The target is an HTH cro/C1-type domain-containing protein: MENDRWGRRIRAFRKLKRIQQVEFAKKVGMSTSILGKIERGDRLPTEEQLQIIATALDINMDELKGGEKPSTIQGGNKV

The starting antibody Fv, with its heavy (HC) and light (LC) chains each numbered sequentially: VH: EVQLVQSGAEVKKPGESLKISCKGSGYDFTLGIYGWVRQMPGKGLEWMGYIFGGSSKTRYSEKFKVQVTISADKSISTAYLQWSSLKASDTAMYYCARISLEGRSPGLMDVWGQGTLVTVSS VL: DIVMTQTPLSLSVTPGQPASISCRSSQSLVDSDGDTLLHWYLQKPGQSPQLLIYEGSNRFSGVPDRFSGSGSGTDFTLKISRVEAEDVGVYYCMQSIQEPPTFGQGTKVEIK

A model of the two together, with the target as the first chain:
């Protein structure tokens, strides 16, 4: 899957949990710059980073991944 | 097709317990987040809380935290809203909805159940 | 809680004419990432709510382009460029920047 999907889901979960980006960066041991790049899809997170992120969000890896559905262009609401 | 199908209307008396259901289909239930929304007769919408379909972790609006229990059974792809002791003021339409993770917004509900009317009267 | 105030509470529109609904929040709905966390739902008679506009101005999939959302900060507007019979119902704005998410009191739109 493209970097963009990981980044969107990480940002969505972070906001669902009401965590500011700066605060979350500290929680996962990353600079705000690196976390920001990951969330925007400019940087692919490593598997280790994903596990740290999932743990910090208190979700499992499958919830973060979203089942790895095939990427399909859909009208209007793809992020 | 992604669907949420809720259990049928309920007529109850004060003090009785009730558990209403919301069954998901057309996608992997365990990857979804399900919210509950109350609509009292002639009134607007109130967000109650949500549950993760996979982990069953919950988050409640403070107003509803003591009044209801949100739960899920992933083996049958179903979320629940439950009262231990109903009050007449619980009379309302109750909706479940799937929280979308496609936007950057928490609480963005893209699929809604048809609603369950709960009537509590003596 | 963030208070969401809609005006008008009721709107009677001649078919084919425009409609405009205002939503004002008690606090800014722009978060620290610069995202606007204001959304619009329509509840048609006898139906569940349905998402129309998300994040201020984005139309949800399948929503006709006669619906548009605008505004920033604390003042938001939903416009229907030409009201059709199928547009009747109650329109709600909702904020998701703060828990609990809260809805406006609703604007009933009907055809006269």
């Amino acid at each position: 899957m493209e970097n963009d999907r990981w980044g969107r889901r990480i940002r969505a979960f972070r906001k669902l949990k009401r965590i500011q980006q700066v605060e979350f960066a500290k929680k996962v041991g990353m600079s705000t710059s690196i976390l920001g790049k990951i969330e925007r899809g400019d940087r692919l997170p490593t598997e280790e980073q994903l596990q740290i992120i999932a743990t910090a969000l208190d979700i499992n890896m499958d919830e973060l991944k979203g089942g790895e559905k095939p990427s399909t262009i859909q009208g209007g609401n793809k992020v | 097709e992604v669907q949420l199908v809720q259990s049928g209307a309920e007529v109850k008396k004060p003090g009785e317990s009730l558990k209403i259901s919301c069954k998901g289909s057309g996608y992997d239930f365990t990857l979804g987040i399900y919210g509950w929304v109350r609509q009292m007769p002639g009134k607007g919408l109130e967000w109650m809380g949500y549950i993760f379909g996979g982990s069953s972790k919950t988050r409640y609006s403070e107003k509803f935290k003591v009044q209801v229990t949100i739960s899920a059974d992933k083996s049958i792809s179903t979320a629940y809203l439950q009262w231990s002791s109903l009050k007449a003021s619980d009379t309302a339409m109750y909706y479940c909805a799937r929280i979308s993770l496609e936007g950057r917004s928490p609480g963005l509900m893209d699929v809604w159940g048809q609603g369950t009317l709960v009537t509590v009267s003596s | 809680d963030i208070v969401m105030t809609q005006t008008p509470l009721s709107l009677s529109v001649t078919p084919g004419q425009p409609a405009s609904i205002s939503c004002r929040s008690s606090q800014s709905l722009v978060d620290s990432d610069g995202d606007t966390l204001l959304h619009w739902y329509l509840q048609k008679p006898g139906q569940s709510p349905q998402l129309l506009i998300y994040e201020g101005s984005n139309r949800f999939s399948g929503v006709p382009d006669r619906f548009s959302g605008s505004g920033s900060g604390t003042d938001f507007t939903l416009k229907i460029s030409r009201v059709e019979a199928e547009d009747v119902g109650v329109y709600y704005c909702m904020q998701s920047i703060q828990e609990p998410p809260t809805f406006g009191q609703g604007t009933k739109v009907e055809i006269k």

All structures and binding effects described here are predicted by computation; none is measured in a laboratory.

## Trial 1

What happens when HC I33V, S55N and R104H change all three heavy-chain CDRs at once?

Prediction: The design ranks about the same as the start, which remains the baseline. HC V33 rests against target L16, where isoleucine only grazes target F13 and L16. HC N55 trades a faint contact with target E63 for a hydrogen bond to the backbone of target D58. HC R104H removes a positive charge from beside target R11, but also gives up the packing there. The pose shifts, and gains and losses may cancel.

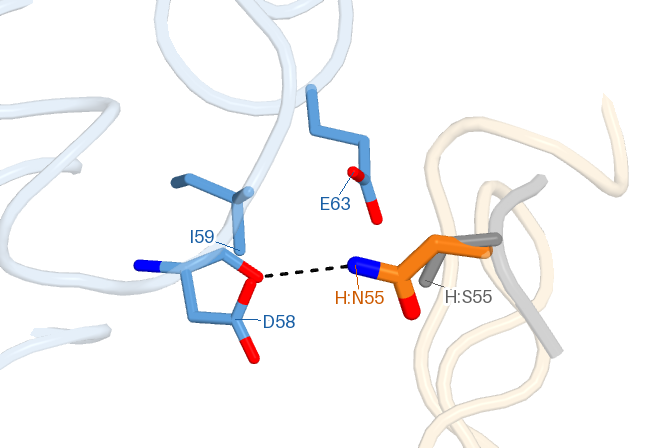
HC S55N near target D58, I59 and E63, with the old side chain gray, the new one orange and target residues blue. Each close-up shows one of several predicted models, with close polar atoms joined by dashes; the text counts only contacts that most of the models share.

## Trial 2

How does the design fare with HC E102N and L108A, both in CDR-H3?

Prediction: It ranks worse than the baseline. HC E102N removes the charge behind a salt bridge to target R8, while HC L108 has no lasting target contact to lose. The variant cannot be placed reliably on the target, so its contacts are unknown, and neither edit can be blamed alone.

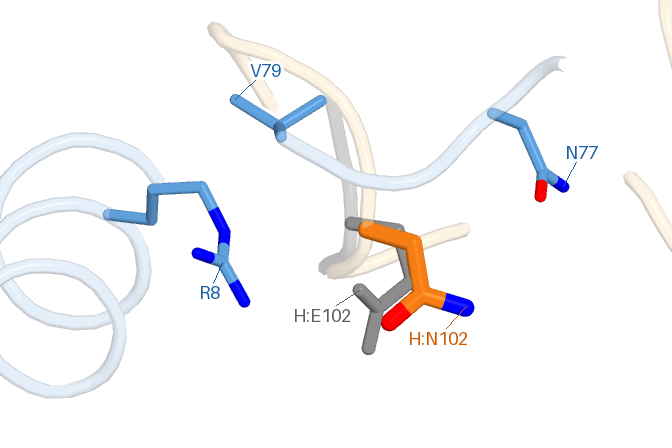
HC E102N, overlaid on the baseline pose, near target R8, N77 and V79.

## Trial 3

What if HC E102N is paired with its CDR-H3 neighbour HC R104N?

Prediction: The pair is predicted to weaken binding. The salt bridge from HC E102 to target R8 disappears, as does the like-charge contact between HC R104 and target R11. In the shifted pose, both asparagines merely brush target R8. Any relief from repulsion may be too little to repay the lost contacts.

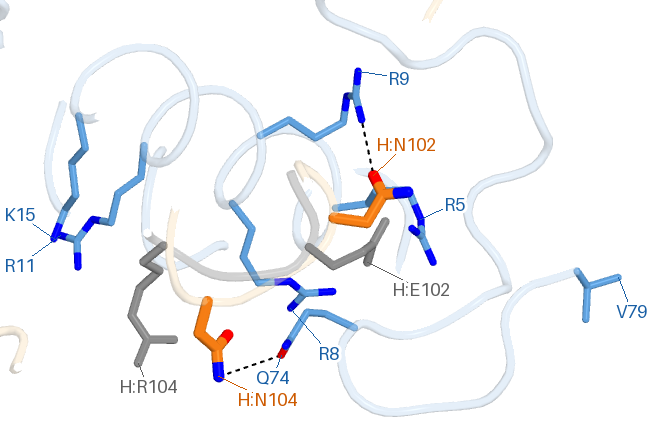
HC E102N and R104N near target R8, R9, R11 and K15.

## Trial 4

What comes of combining HC I33V in CDR-H1 with HC E102N in CDR-H3?

Prediction: This combination ranks better and becomes the baseline. HC N102 gives up the salt bridge to target R8, but the binder settles differently, with HC V33 and I99 both against target L16. LC D31 gains a salt bridge to target R14. HC P106 moves from target K15 and L16 to A12, and HC L31 leaves target D62.

A closer hydrophobic fit around target L16 may outweigh the lost charge pair. Neither edit is tested alone, so the credit belongs to the combination.

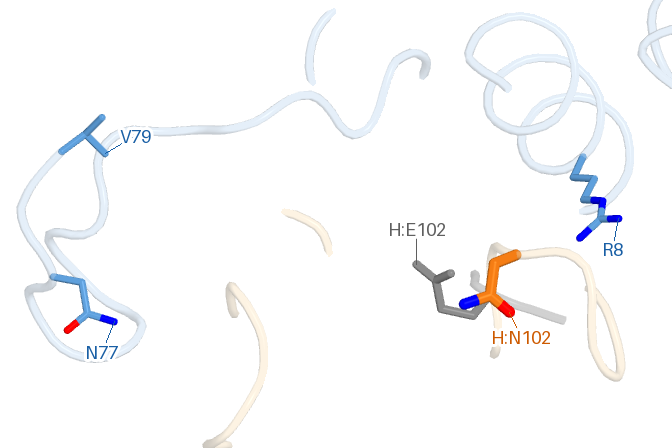
HC E102N near target R8, N77 and V79.

## Trial 5

Does trimming one carbon from CDR-L3, with LC I97V, make a difference?

Prediction: The variant ranks far worse. LC I97 lightly touches target R18 and Q20, and valine keeps only the first of these. The pose also shifts: HC V33 leaves target L16, HC F52 leaves target E63, and HC K57 loses its hydrogen bond to the target D58 backbone. New hydrogen bonds form to target R8, L16 and E63. The local change explains little, so the cost may lie in this wider rearrangement.

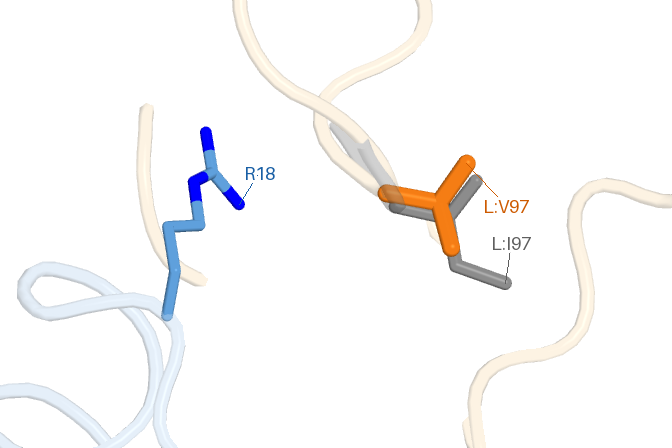
LC I97V beside target R18, with the old binder overlaid on the new pose.

## Trial 6

What is the effect of HC D28T in CDR-H1, LC L37W in CDR-L1 and LC E55Q in CDR-L2?

Prediction: Together they are predicted to weaken binding greatly. In the baseline, LC L37 lies against target K15, LC E55 forms a salt bridge with target R11, and HC D28 makes no stable contact. Tryptophan may crowd the lysine, and glutamine lacks the charge to pair with the arginine. These remain inferences, since the variant has no trustworthy pose.

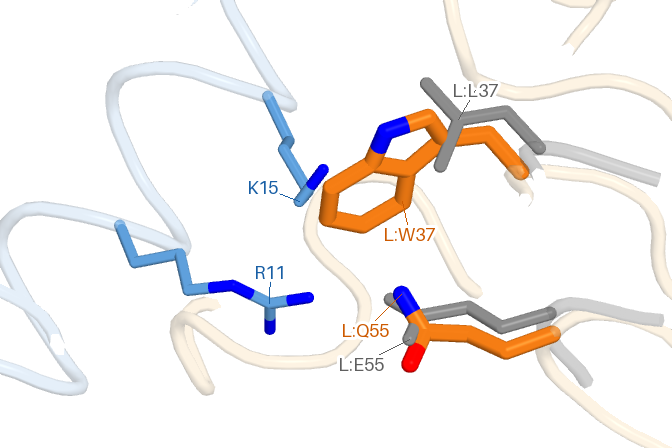
LC L37W and E55Q, overlaid on the baseline pose, near target R11 and K15.

## Trial 7

How does HC R104N do as a single edit?

Prediction: It ranks worse. HC R104 has no consistent contact in this baseline, whereas HC N104 uses its backbone to hydrogen-bond to target K15. LC D33 also gains a salt bridge to target R11. However, LC D31 loses its contacts with target R14 and Q20, and HC K57 loses its bond to the target D58 backbone. The losses elsewhere appear to outweigh the gains.

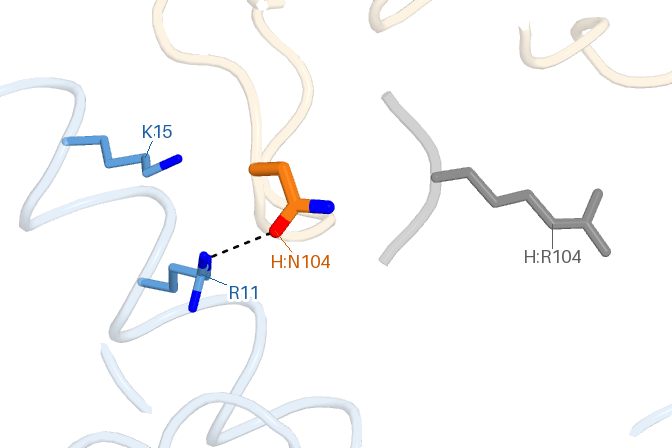
HC R104N near target R11 and K15, with the old binder overlaid on the new pose.

## Trial 8

What happens when HC T30I in CDR-H1 accompanies LC I97V?

Prediction: These edits are predicted to weaken binding. HC I30 just reaches target E63, where threonine has no lasting contact, and LC V97 only grazes target R18. The shifted pose adds hydrogen bonds to target R9 and E63. It also separates HC F52 from target E63 and breaks the bonds from HC K57 to the target D58 backbone and from LC D31 to target R14. As in trial 5, the rearrangement may matter more than the edited side chains' own contacts.

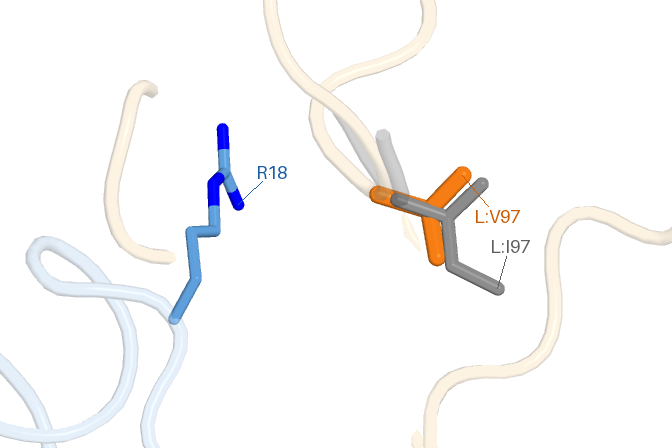
LC I97V next to target R18, with the old binder superimposed on the new pose.

## Trial 9

How do HC F29V in CDR-H1, LC D33Y in CDR-L1 and LC S96T in CDR-L3 act together?

Prediction: The design ranks far worse. In the baseline, LC D33 forms salt bridges with target R14 and K15, despite lying near target E39, another acid. LC S96 skims target K15 and R18, and HC F29 has no regular target partner. Replacing the aspartate with a bulky, neutral ring is a plausible cause, but the variant's placement is too uncertain to read, and the other edits may contribute.

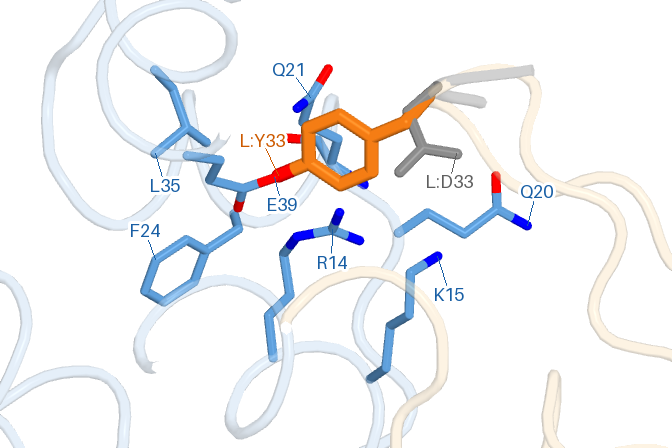
LC D33Y, overlaid on the baseline pose, near target R14, K15, Q21 and E39.

## Trial 10

What does HC L108A do by itself?

Prediction: It is predicted to weaken binding sharply. HC L108 makes no sustained contact with the target, and the alanine variant yields no dependable pose, so contacts do not explain the result. The leucine may support the shape of CDR-H3, which would also fit trial 2.

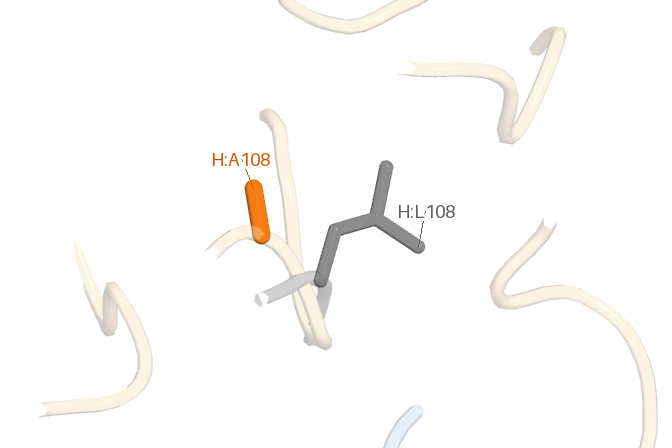
HC L108A, with no target residue near enough to be drawn.

## Trial 11

What follows from replacing an aromatic ring in CDR-H2 with HC F52L?

Prediction: The edit is predicted to strengthen binding and joins the baseline. HC F52 contacts target F13, K17, I59 and E63, while leucine keeps only I59 and E63. Elsewhere, HC P106 regains target K15. A smaller side chain that is still hydrophobic may let the surfaces sit together more comfortably, even though it touches less itself.

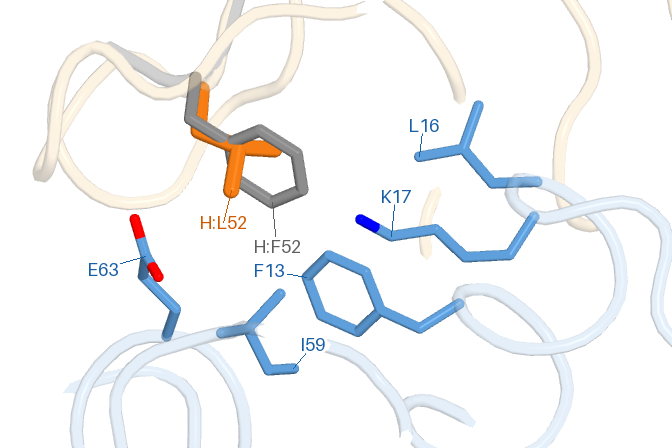
HC F52L among target F13, L16, K17, I59 and E63.

## Trial 12

Where does the design land with HC R104N and M109L in CDR-H3, plus LC I97V?

Prediction: It ranks better, and all three edits enter the baseline. Unlike the arginine it replaces, HC N104 hydrogen-bonds to target R11 and, through its own backbone, to target K15. At LC 97, a glancing contact becomes a hydrogen bond from the valine backbone to target R18. Neither residue at HC 109 engages the target steadily.

As the pose shifts, HC L52 reaches target F13, HC P106 reaches target L16 and HC G54 bonds to target E63, while hydrogen bonds to target D58 and Q20 are lost. HC R104N and LC I97V each rank worse alone on the earlier baseline, so their value seems to depend on context, perhaps on each other, HC L52 or HC L109.

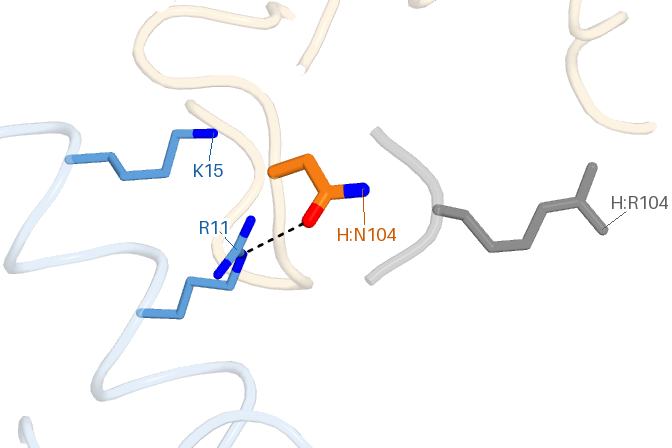
HC R104N beside target R11 and K15, with the old binder superimposed on the new pose.

## Trial 13

What do two phenylalanines, HC L31F in CDR-H1 and LC D33F in CDR-L1, bring?

Prediction: The result ranks far worse. HC F31 keeps contact with target D62 and G66 and adds G67, but its backbone no longer bonds to target R9. LC F33 lies against target R11, R14, K15 and Q21, without the salt bridges that aspartate makes to those basic residues. Lost charge pairing is a likely cause and agrees with trial 9, though neither trial isolates LC 33.

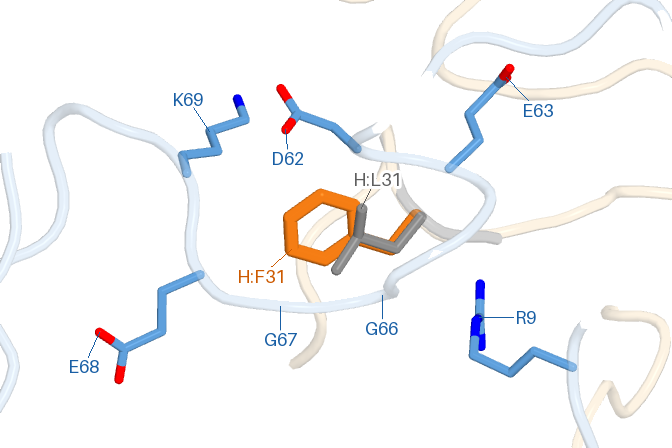
HC L31F near target R9, D62, G66 and G67.

## Trial 14

Does adding a methyl group to CDR-L1, with LC S32T, matter?

Prediction: The ranking is essentially unchanged, and the baseline keeps its serine. Both residues rest against target Q20, which suggests that the extra methyl has room but little to contribute.

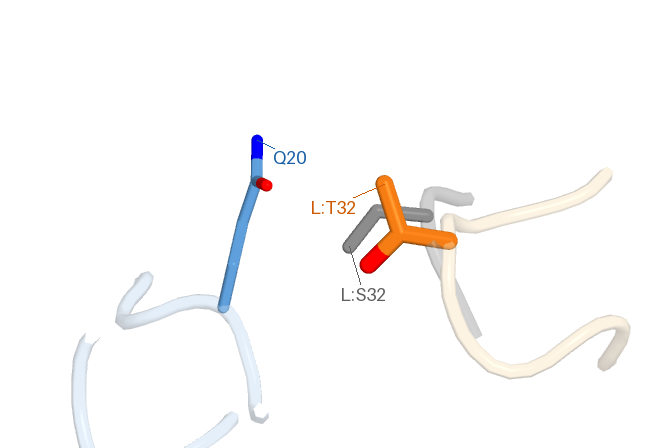
LC S32T beside target Q20.

## Trial 15

How does the design respond to HC Y27H in CDR-H1?

Prediction: Predicted binding stays about level, and the edit is not carried forward. Neither tyrosine nor histidine holds a contact with the target, which may be why either ring is tolerated.

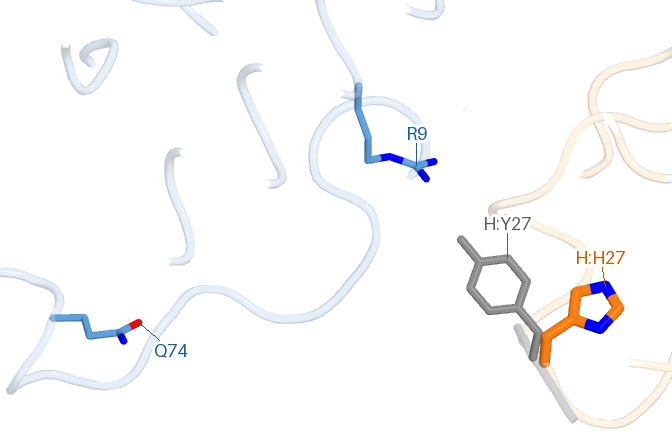
HC Y27H with target R9 and Q74.

## Trial 16

What if HC L101F places a larger hydrophobic side chain in CDR-H3?

Prediction: The variant ranks worse. Phenylalanine retains leucine's contacts with target A12 and F13 and extends to target R9, while HC R59 picks up target R18. Yet HC L31 loses its hydrogen bond to target R9, and HC N104 loses its bonds to target R11 and K15. The added bulk appears to disturb these polar contacts.

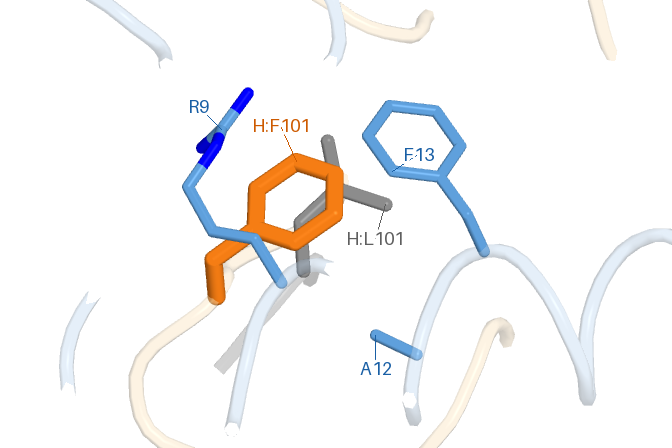
HC L101F near target R9, A12 and F13.

## The final design

The best design is the baseline from trial 12, which ranks far better than the start and has a confidently predicted interface. It carries HC I33V, F52L, E102N, R104N and M109L, together with LC I97V.

Its sequence: VH: EVQLVQSGAEVKKPGESLKISCKGSGYDFTLGVYGWVRQMPGKGLEWMGYILGGSSKTRYSEKFKVQVTISADKSISTAYLQWSSLKASDTAMYYCARISLNGNSPGLLDVWGQGTLVTVSS VL: DIVMTQTPLSLSVTPGQPASISCRSSQSLVDSDGDTLLHWYLQKPGQSPQLLIYEGSNRFSGVPDRFSGSGSGTDFTLKISRVEAEDVGVYYCMQSVQEPPTFGQGTKVEIK

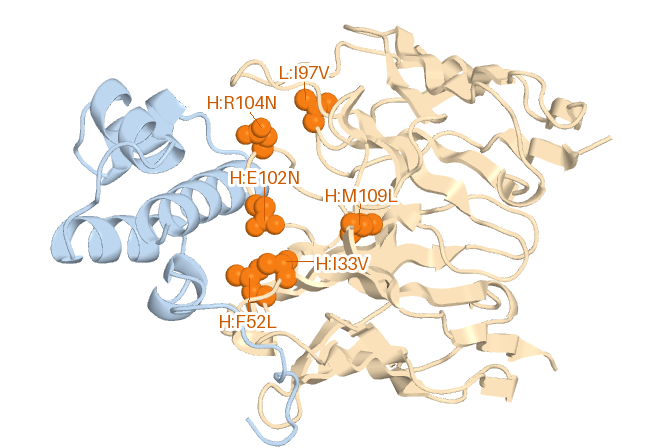
The whole final complex, with the target pale blue, the binder pale orange and side chains that differ from the start as orange spheres.

## What this target wants

The predictions favor moderately sized hydrophobic side chains against target A12, F13, L16 and I59. HC V33, L52, I99, L101 and P106 cover this patch alongside HC Y50. At both HC 52 and HC 101, leucine ranks better than phenylalanine.

They also favor acidic side chains facing target R11, R14 and K15, supplied by LC D31, D33 and D35. A neutral, polar HC N104 adds hydrogen bonds there, and HC K57 provides the opposite charge for target D58. Backbone hydrogen bonds complete the interface, from HC L31 to target R9, from HC G54 and S55 to target E63, and from LC S96 and V97 to target R18.

The predictions disfavor shrinking HC L108 to alanine, as well as combinations that put an aromatic ring at LC 33 or pair LC L37W with E55Q. LC S32T and HC Y27H are tolerated without gain. HC R104N and LC I97V are favored only together, alongside HC L52 and L109, so the predictions support keeping that set intact.